Fitting a nanobody to the helical face of FliJ

A helical surface offers few free backbone groups, so a binder must rely mainly on side chains. On the flagellar protein FliJ from Pseudomonadota, this site mixes oily and aromatic groups with charged and polar ones. The problem is to cover the former without stranding the latter. All structures and binding effects here are computational estimates that only experiments could confirm.

Target sequence: MPKPFSLQPLLHLAQQKNDAALKNLGKLNKQQQSAQDKLAMLQQFRRDYQEKFQDAARGGMAPIDLRNFQDFIYRLDQAIEQQQRVIEHATDSVNSGRVELKDARRKMQSFDTLAQRHIEAEKKREAKAEQKMQDEYSGRFAAQKTAEKNDDESEPHIRSES

Starting nanobody: QVQLVESGGGVVQPGRSLRLSCAASGSLFIIIDMGWYRQAPGKQRELVASIRGARGTTNYADSVKGRFTISRDNSKNTMYLQMNSLKPEDTAVYYCYAEVLIIGPRGTIEEYDYWGQGTQVTVSS

Predicted structure:
């Protein structure tokens, strides 16, 4: 009977952690892309708004309208700067998630390697035990046929460390 | 605040076309995503078509692919849905939807969802 792989619960846990890390990286990638799309929209809007203002200014603007334009452009530039920081943090999170996935895969793979070695060791143990039983049977038969010889009794205690 | 106003609905015969419009109005907002949803009597509201991001990436429900086309005119803050080869199954109230950025006094960004009031499309012989 093969012995159970004593690290099987740890292999299962490592597989769960790998699946969670993959799912989390997917979420982080989506958050990064969403943040980048938002910046692109802010930048395009700033360009379009600046053009509209320039066209209106050629036609003459009241001082209050000029001030309102400048106030909004300033707020928009602040939003762009803040969004660039959001993207930096999202990028750092993606990089951390990639490291976590890489580490989880490495750990899962090392437990897979140990599990495979355990399976191969159990196969060798079973094959060795089966061969030993066949050798004892053949030796007992041969010893009975040569009963007149001084019999080195085939001891059941052969290296029978098991 | 932002207000979405749909127009272009009506009663048409099967196989005919309609063009829906959705105009967004308000002060100092940026539209990120827009889309059309529809709700037939006794059914849940479902996405029909969307147009997303600065690149204008489109998406369509399988039931309308090849028949409906979504587009937008950013200079007018207006989105369109061209509905060709209309079928009785397309009968529903069509709603405009937009996801919008509002920029606060210190450059803070807040996202809001807005819905239009709906426009009826009826396809019957």
């Amino acid at each position: 009977m093969p012995k159970p792989f004593s690290l099987q619960p740890l292999l299962h846990l490592a597989q769960q952690k790998n699946d969670a890390a993959l799912k989390n990286l997917g979420k982080l990638n989506k958050q990064q892309q969403s943040a980048q799309d938002k910046l692109a929209m802010l930048q395009q809007f700033r360009r379009d708004y600046q053009e509209k203002f320039q066209d209106a200014a050629r036609g003459g603007m009241a001082p209050i309208d000029l001030r309102n334009f400048q106030d909004f452009i300033y707020r928009l530039d602040q939003a762009i700067e803040q969004q660039q920081r959001v993207i930096e943090h999202a990028t750092d999170s993606v990089n951390s998630g990639r490291v976590e996935l890489k580490d989880a895969r490495r750990k899962m793979q090392s437990f897979d390697t140990l599990a495979q070695r355990h399976i191969e060791a159990e196969k060798k143990r079973e094959a060795k035990a089966e061969q030993k039983m066949q050798d004892e049977y053949s030796g007992r038969f041969a010893a009975q046929k040569t009963a007149e010889k001084n019999d080195d009794e085939s001891e059941p205690h052969i290296r029978s460390e098991s | 605040q932002v207000q979405l106003v749909e127009s272009g609905g009506g009663v048409v015969q099967p196989g005919r076309s309609l063009r829906l419009s959705c105009a967004a109005s308000g002060s100092l907002f940026i539209i990120i995503d827009m889309g059309w949803y529809r709700q037939a009597p006794g059914k849940q509201r479902e996405l029909v078509a969307s147009i997303r991001g600065a690149r204008g990436t489109t998406n369509y429900a399988d039931s309308v692919k090849g028949r409906f086309t979504i587009s937008r005119d950013n200079s007018k803050n207006t989105m369109y849905l061209q509905m060709n080869s209309l079928k009785p199954e397309d009968t529903a109230v069509y709603y405009c939807y937009a996801e919008v950025l509002i920029i606060g006094p210190r450059g803070t960004i807040e996202e809001y969802d807005y819905w239009g009031q709906g426009t009826q499309v009826t396809v019957s012989s």

Numbering is sequential along each chain, with no antibody scheme applied. The parent is the best design so far, and edited positions always belong to the binder.

Trial 1 changes T to N at position 108, in CDR3, and is predicted to leave the stability of the complex essentially unchanged. Both small polar side chains only graze target Q82, so little seems to be at stake. The parent stays.

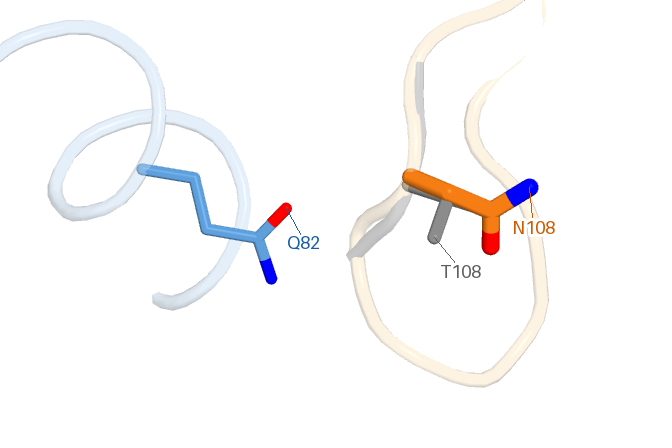
T to N at position 108 beside target Q82, with the old side chain gray, the new one orange and target residues blue. The close-ups each come from a single predicted structure, whose polar contacts are dashed; the text counts only contacts that most of the models share.

Trial 2 combines F to L at position 29, in CDR1, with E to W at position 111, in CDR3. The pair is predicted to destabilize the complex and is dropped. Position 29 brushes target F45 either way, but W111 only rests against target K38, where E111 forms a salt bridge. Binder L101 also loses K38, and binder R106 its backbone hydrogen bond to target Q82. Losing the charge pair is a plausible cause, though neither edit is tested alone.

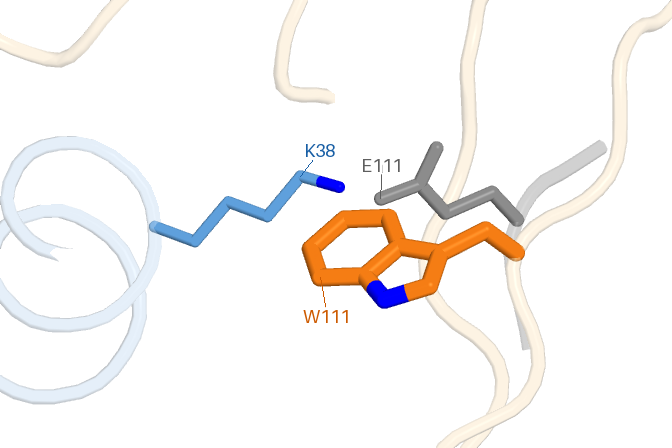
E to W at position 111, with target K38.

Trial 3, I to L at position 30 in CDR1 and I to F at position 103 in CDR3, is predicted to destabilize the complex severely. In the parent, I30 lies against target F45, while I103 sits on target R75 and A79 and makes a backbone hydrogen bond to R75. The variant cannot be placed reliably, so its contacts offer no explanation. Both isoleucines remain.

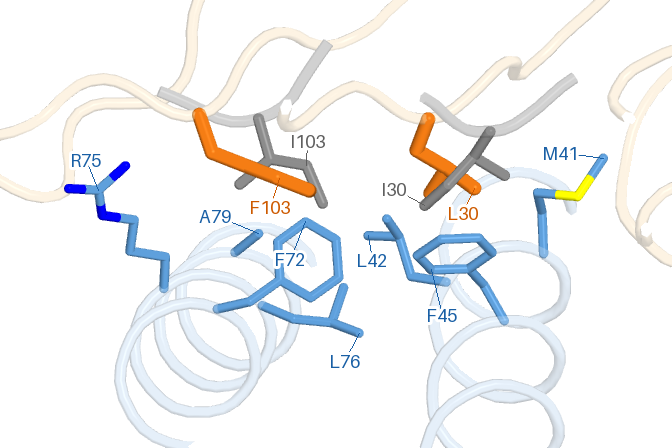
I to F at position 103 and I to L at position 30, with target F45, R75, A79 and their neighbors.

In trial 4, G to H at position 107, in CDR3, is predicted to destabilize the complex. The parent's glycine skims target R75, Q78, A79 and Q82, and the variant has no dependable pose. Histidine may crowd the helix or disfavor a loop shape that glycine allows. G107 stays.

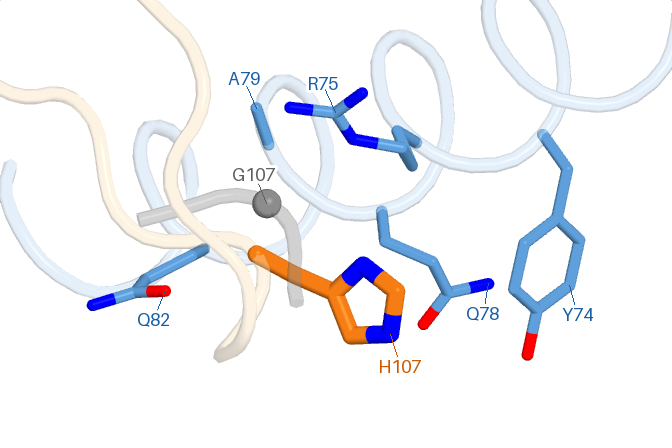
G to H at position 107, with target Y74, R75, Q78, A79 and Q82.

Trial 5 makes I to Y at position 103 alone, and a large destabilization is predicted. No trustworthy pose emerges, but this edit is evidently enough to upset the interface. A rigid ring may not fit where isoleucine nestles against target R75 and A79, which would also be consistent with trial 3. The edit is discarded.

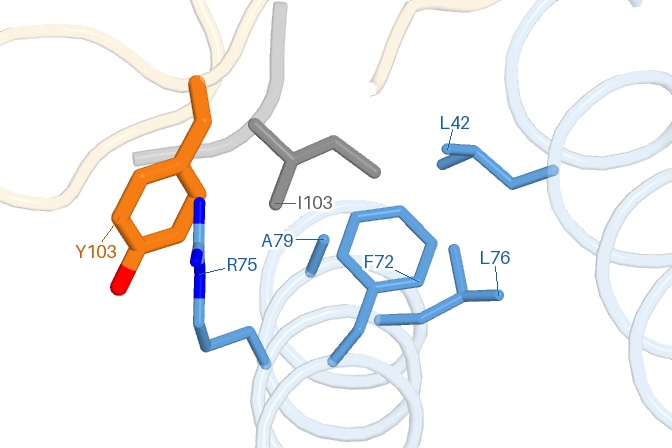
I to Y at position 103, laid onto the parent's pose, with target L42, F72, R75, L76 and A79.

Trial 6 pairs I to F at position 31, in CDR1, with L to P at position 101, in CDR3, and is predicted to destabilize the complex greatly. In the parent, I31 has only glancing contact with target M41, whereas L101 covers target K38 and L42. Proline could shrink that cover and distort the loop, but the variant's placement is uncertain and the edits cannot be separated. Neither is kept.

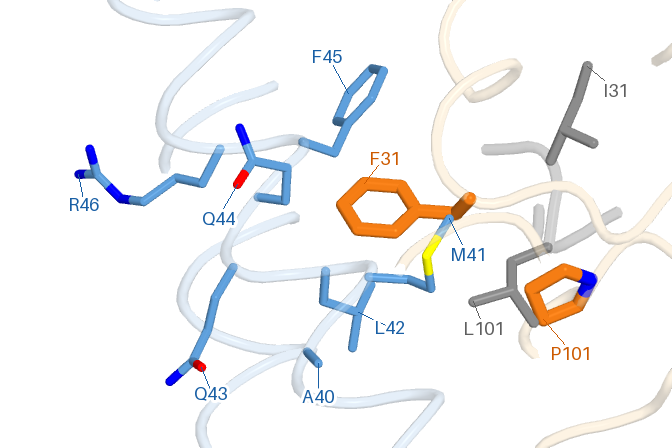
I to F at position 31 and L to P at position 101, laid onto the parent's pose, with target A40 through R46.

Trial 7, L to I at position 28 in CDR1, is predicted to stabilize the complex. Leucine meets only target F72, while isoleucine also reaches F45 and Y49. The two are equal in size, so branching nearer the backbone probably gives a better fit to this aromatic cluster. The variant becomes the parent.

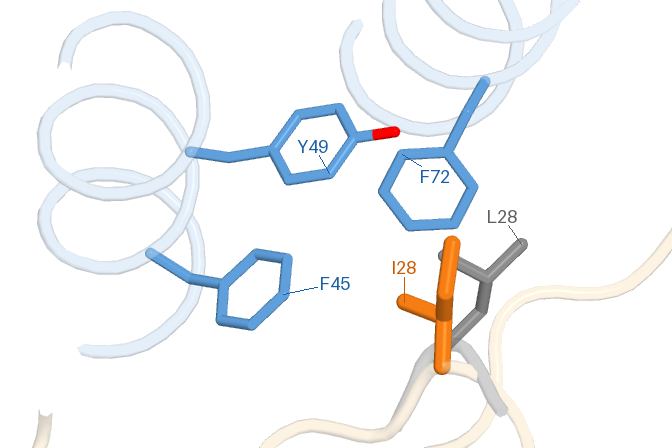
L to I at position 28, with target F45, Y49 and F72.

Trial 8 makes neighboring CDR1 edits, I to Q at position 32 and D to S at position 33, which together are predicted to stabilize the complex. I32 presses on target M41, whereas Q32 only brushes M41 and K38. Position 33 has no lasting target contact before or after, and binder L101 loses target L42. These contacts do not explain the gain, and neither edit can be credited alone. Both pass into the new parent.

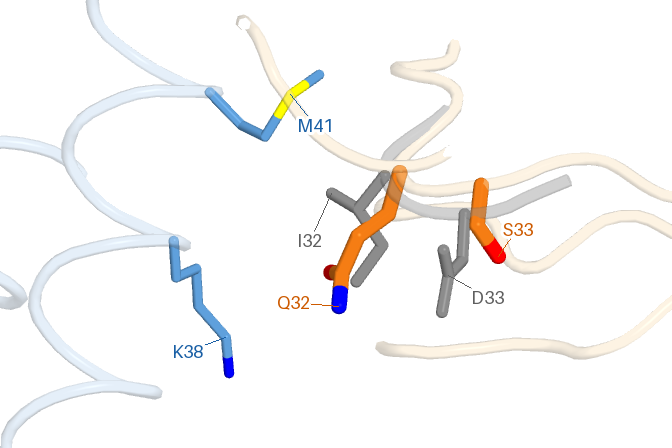
I to Q at position 32 and D to S at position 33, with target K38 and M41.

For trial 9, I to D at position 30 and I to Y at position 31, the prediction is a sharply destabilized complex. The parent's I30 leans on target F45 and its I31 grazes M41, but the variant finds no credible pose. Burying a carboxylate against a phenyl ring would be costly, although the bulkier tyrosine may contribute. The parent stands.

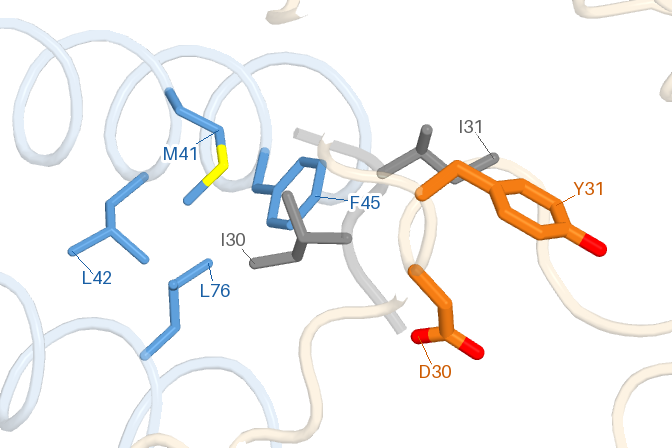
I to D at position 30 and I to Y at position 31, with target M41, L42, F45 and L76.

Trial 10, I to L at position 31, has no appreciable predicted effect on stability. Either isomer makes only light contact with target M41, so the branching probably matters little here. I31 is retained.

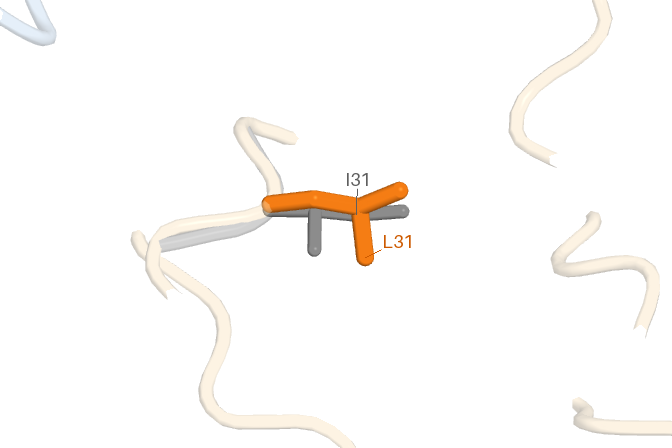
I to L at position 31, with no target residue near enough to draw.

Trial 11 joins I to V at position 28 with G to W at position 107 and is predicted to destabilize the complex heavily. The shorter valine keeps target F45 and F72 but loses Y49, while tryptophan spreads over target Y74, R75 and Q78. Binder R106 loses its hydrogen bond to Q82, and binder I109 moves from K38 and A79 to L42. Binder I30 and E111 gain packing on M41 and K38, respectively. The pattern suggests a displaced CDR3, in keeping with trial 4, though valine may share the cost. Both edits are dropped.

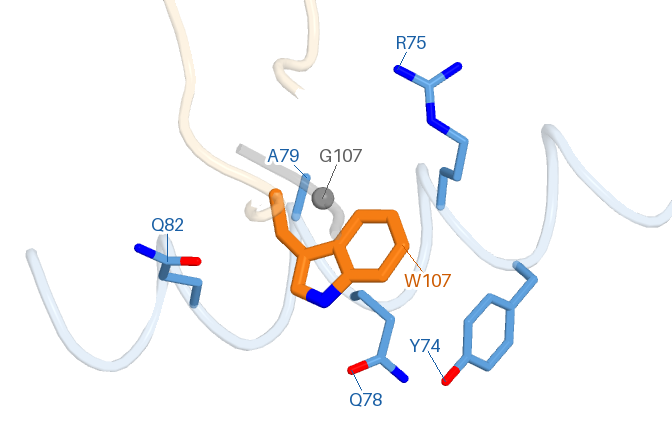
G to W at position 107, with target Y74, R75, Q78, A79 and Q82.

In trial 12, I to Y at position 28 and I to V at position 31 leave predicted stability about level. Tyrosine gives up target F45 and Y49, keeps F72, lies against D71 and R75, and hydrogen bonds to D71. V31 still just reaches M41. Binder A54, P105 and I109 pick up target Q44, R75 and L42, respectively, while binder I103 loses A79. Gains and losses appear to cancel, and the parent stays.

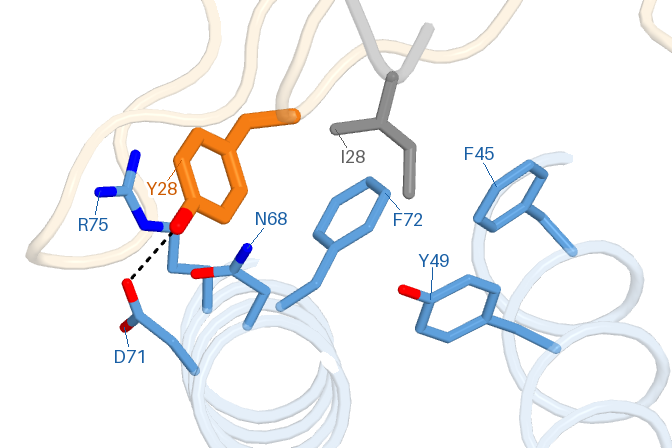
I to Y at position 28, with target F45, Y49, N68, D71, F72 and R75.

Trial 13, I to T at position 30 with I to L at position 103, is predicted to destabilize the complex markedly. The parent's I30 covers target F45, and its I103 now contacts F72 as well as R75 and A79. With no reliable pose for the variant, either threonine's polarity or leucine's different shape could be responsible. Neither edit carries forward.

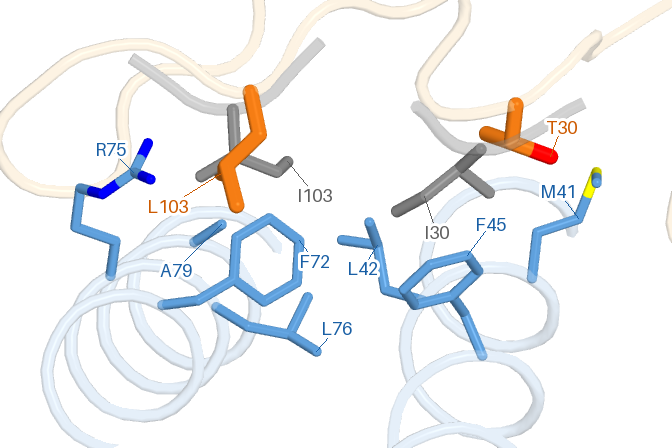
I to L at position 103 and I to T at position 30, with target F45, F72, R75, A79 and their neighbors.

Trial 14 combines F to W at position 29 with I to Q at position 109, in CDR3, and the complex is predicted to be destabilized. The larger ring still only skims target F45. Glutamine keeps isoleucine's contact with target A79 but loses K38, while binder I30 and Q32 settle onto M41. Poorer nonpolar cover of the lysine's stem may matter, but tryptophan's share is unknown. The pair is set aside.

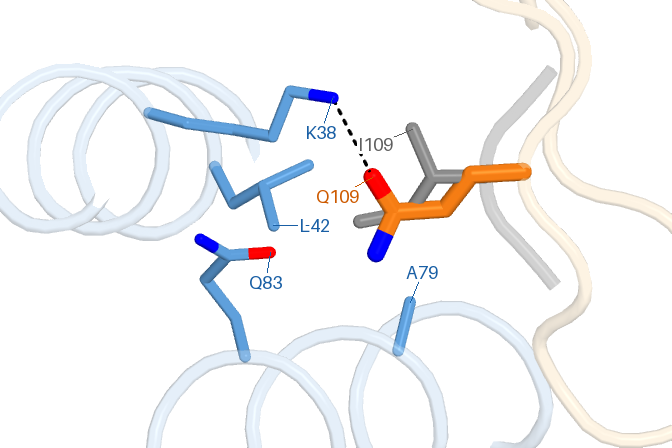
I to Q at position 109, with target K38, L42, A79 and Q83.

Trial 15, F to W at position 29 with G to D at position 53 in CDR2, is predicted to destabilize the complex strongly. W29 again grazes target F45. D53 presses against target M41, which glycine hardly reaches, and binder Q32 also closes on M41. A charge beside methionine may be unfavorable, as may the loss of glycine's flexibility, but neither edit is isolated. The parent is kept.

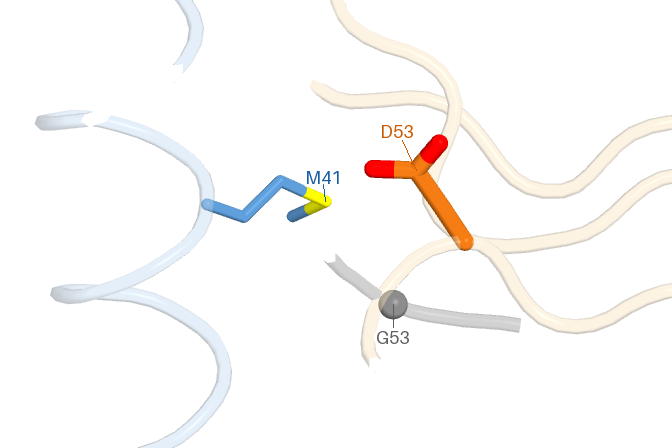
G to D at position 53, with target M41.

The best design comes from trial 8 and carries L to I at position 28, I to Q at position 32 and D to S at position 33. It is predicted to form a far more stable complex than the start, with moderate confidence in the modelled interface.

Final nanobody: QVQLVESGGGVVQPGRSLRLSCAASGSIFIIQSMGWYRQAPGKQRELVASIRGARGTTNYADSVKGRFTISRDNSKNTMYLQMNSLKPEDTAVYYCYAEVLIIGPRGTIEEYDYWGQGTQVTVSS

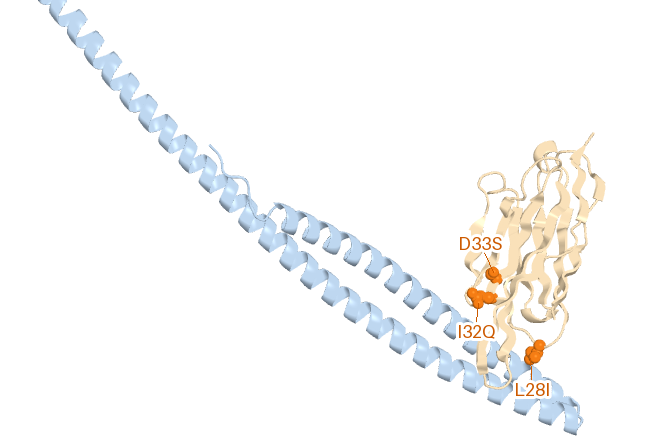
The final complex, with the target pale blue, the binder pale orange and side chains that differ from the start as orange spheres.

The predictions favor branched nonpolar side chains on this face of FliJ. Isoleucine at binder position 28 fits target F45, Y49 and F72, and isoleucine at 103 fits F72, R75 and A79. Binder I30 on F45, L101 on K38 and I109 on K38 and A79 are worth preserving, although they are only ever edited in pairs with other positions. Around this packing, the favored design keeps an acidic E111 opposite target K38 and backbone hydrogen bonds from binder I103 and G104 to R75 and from R106 to Q82. Binder Q32 and S33 are favored together, while positions 31 and 108 tolerate conservative swaps. The clearest things to avoid are an aromatic ring at 103 and bulk in place of G107, with weaker evidence against a charge at 30 or 53.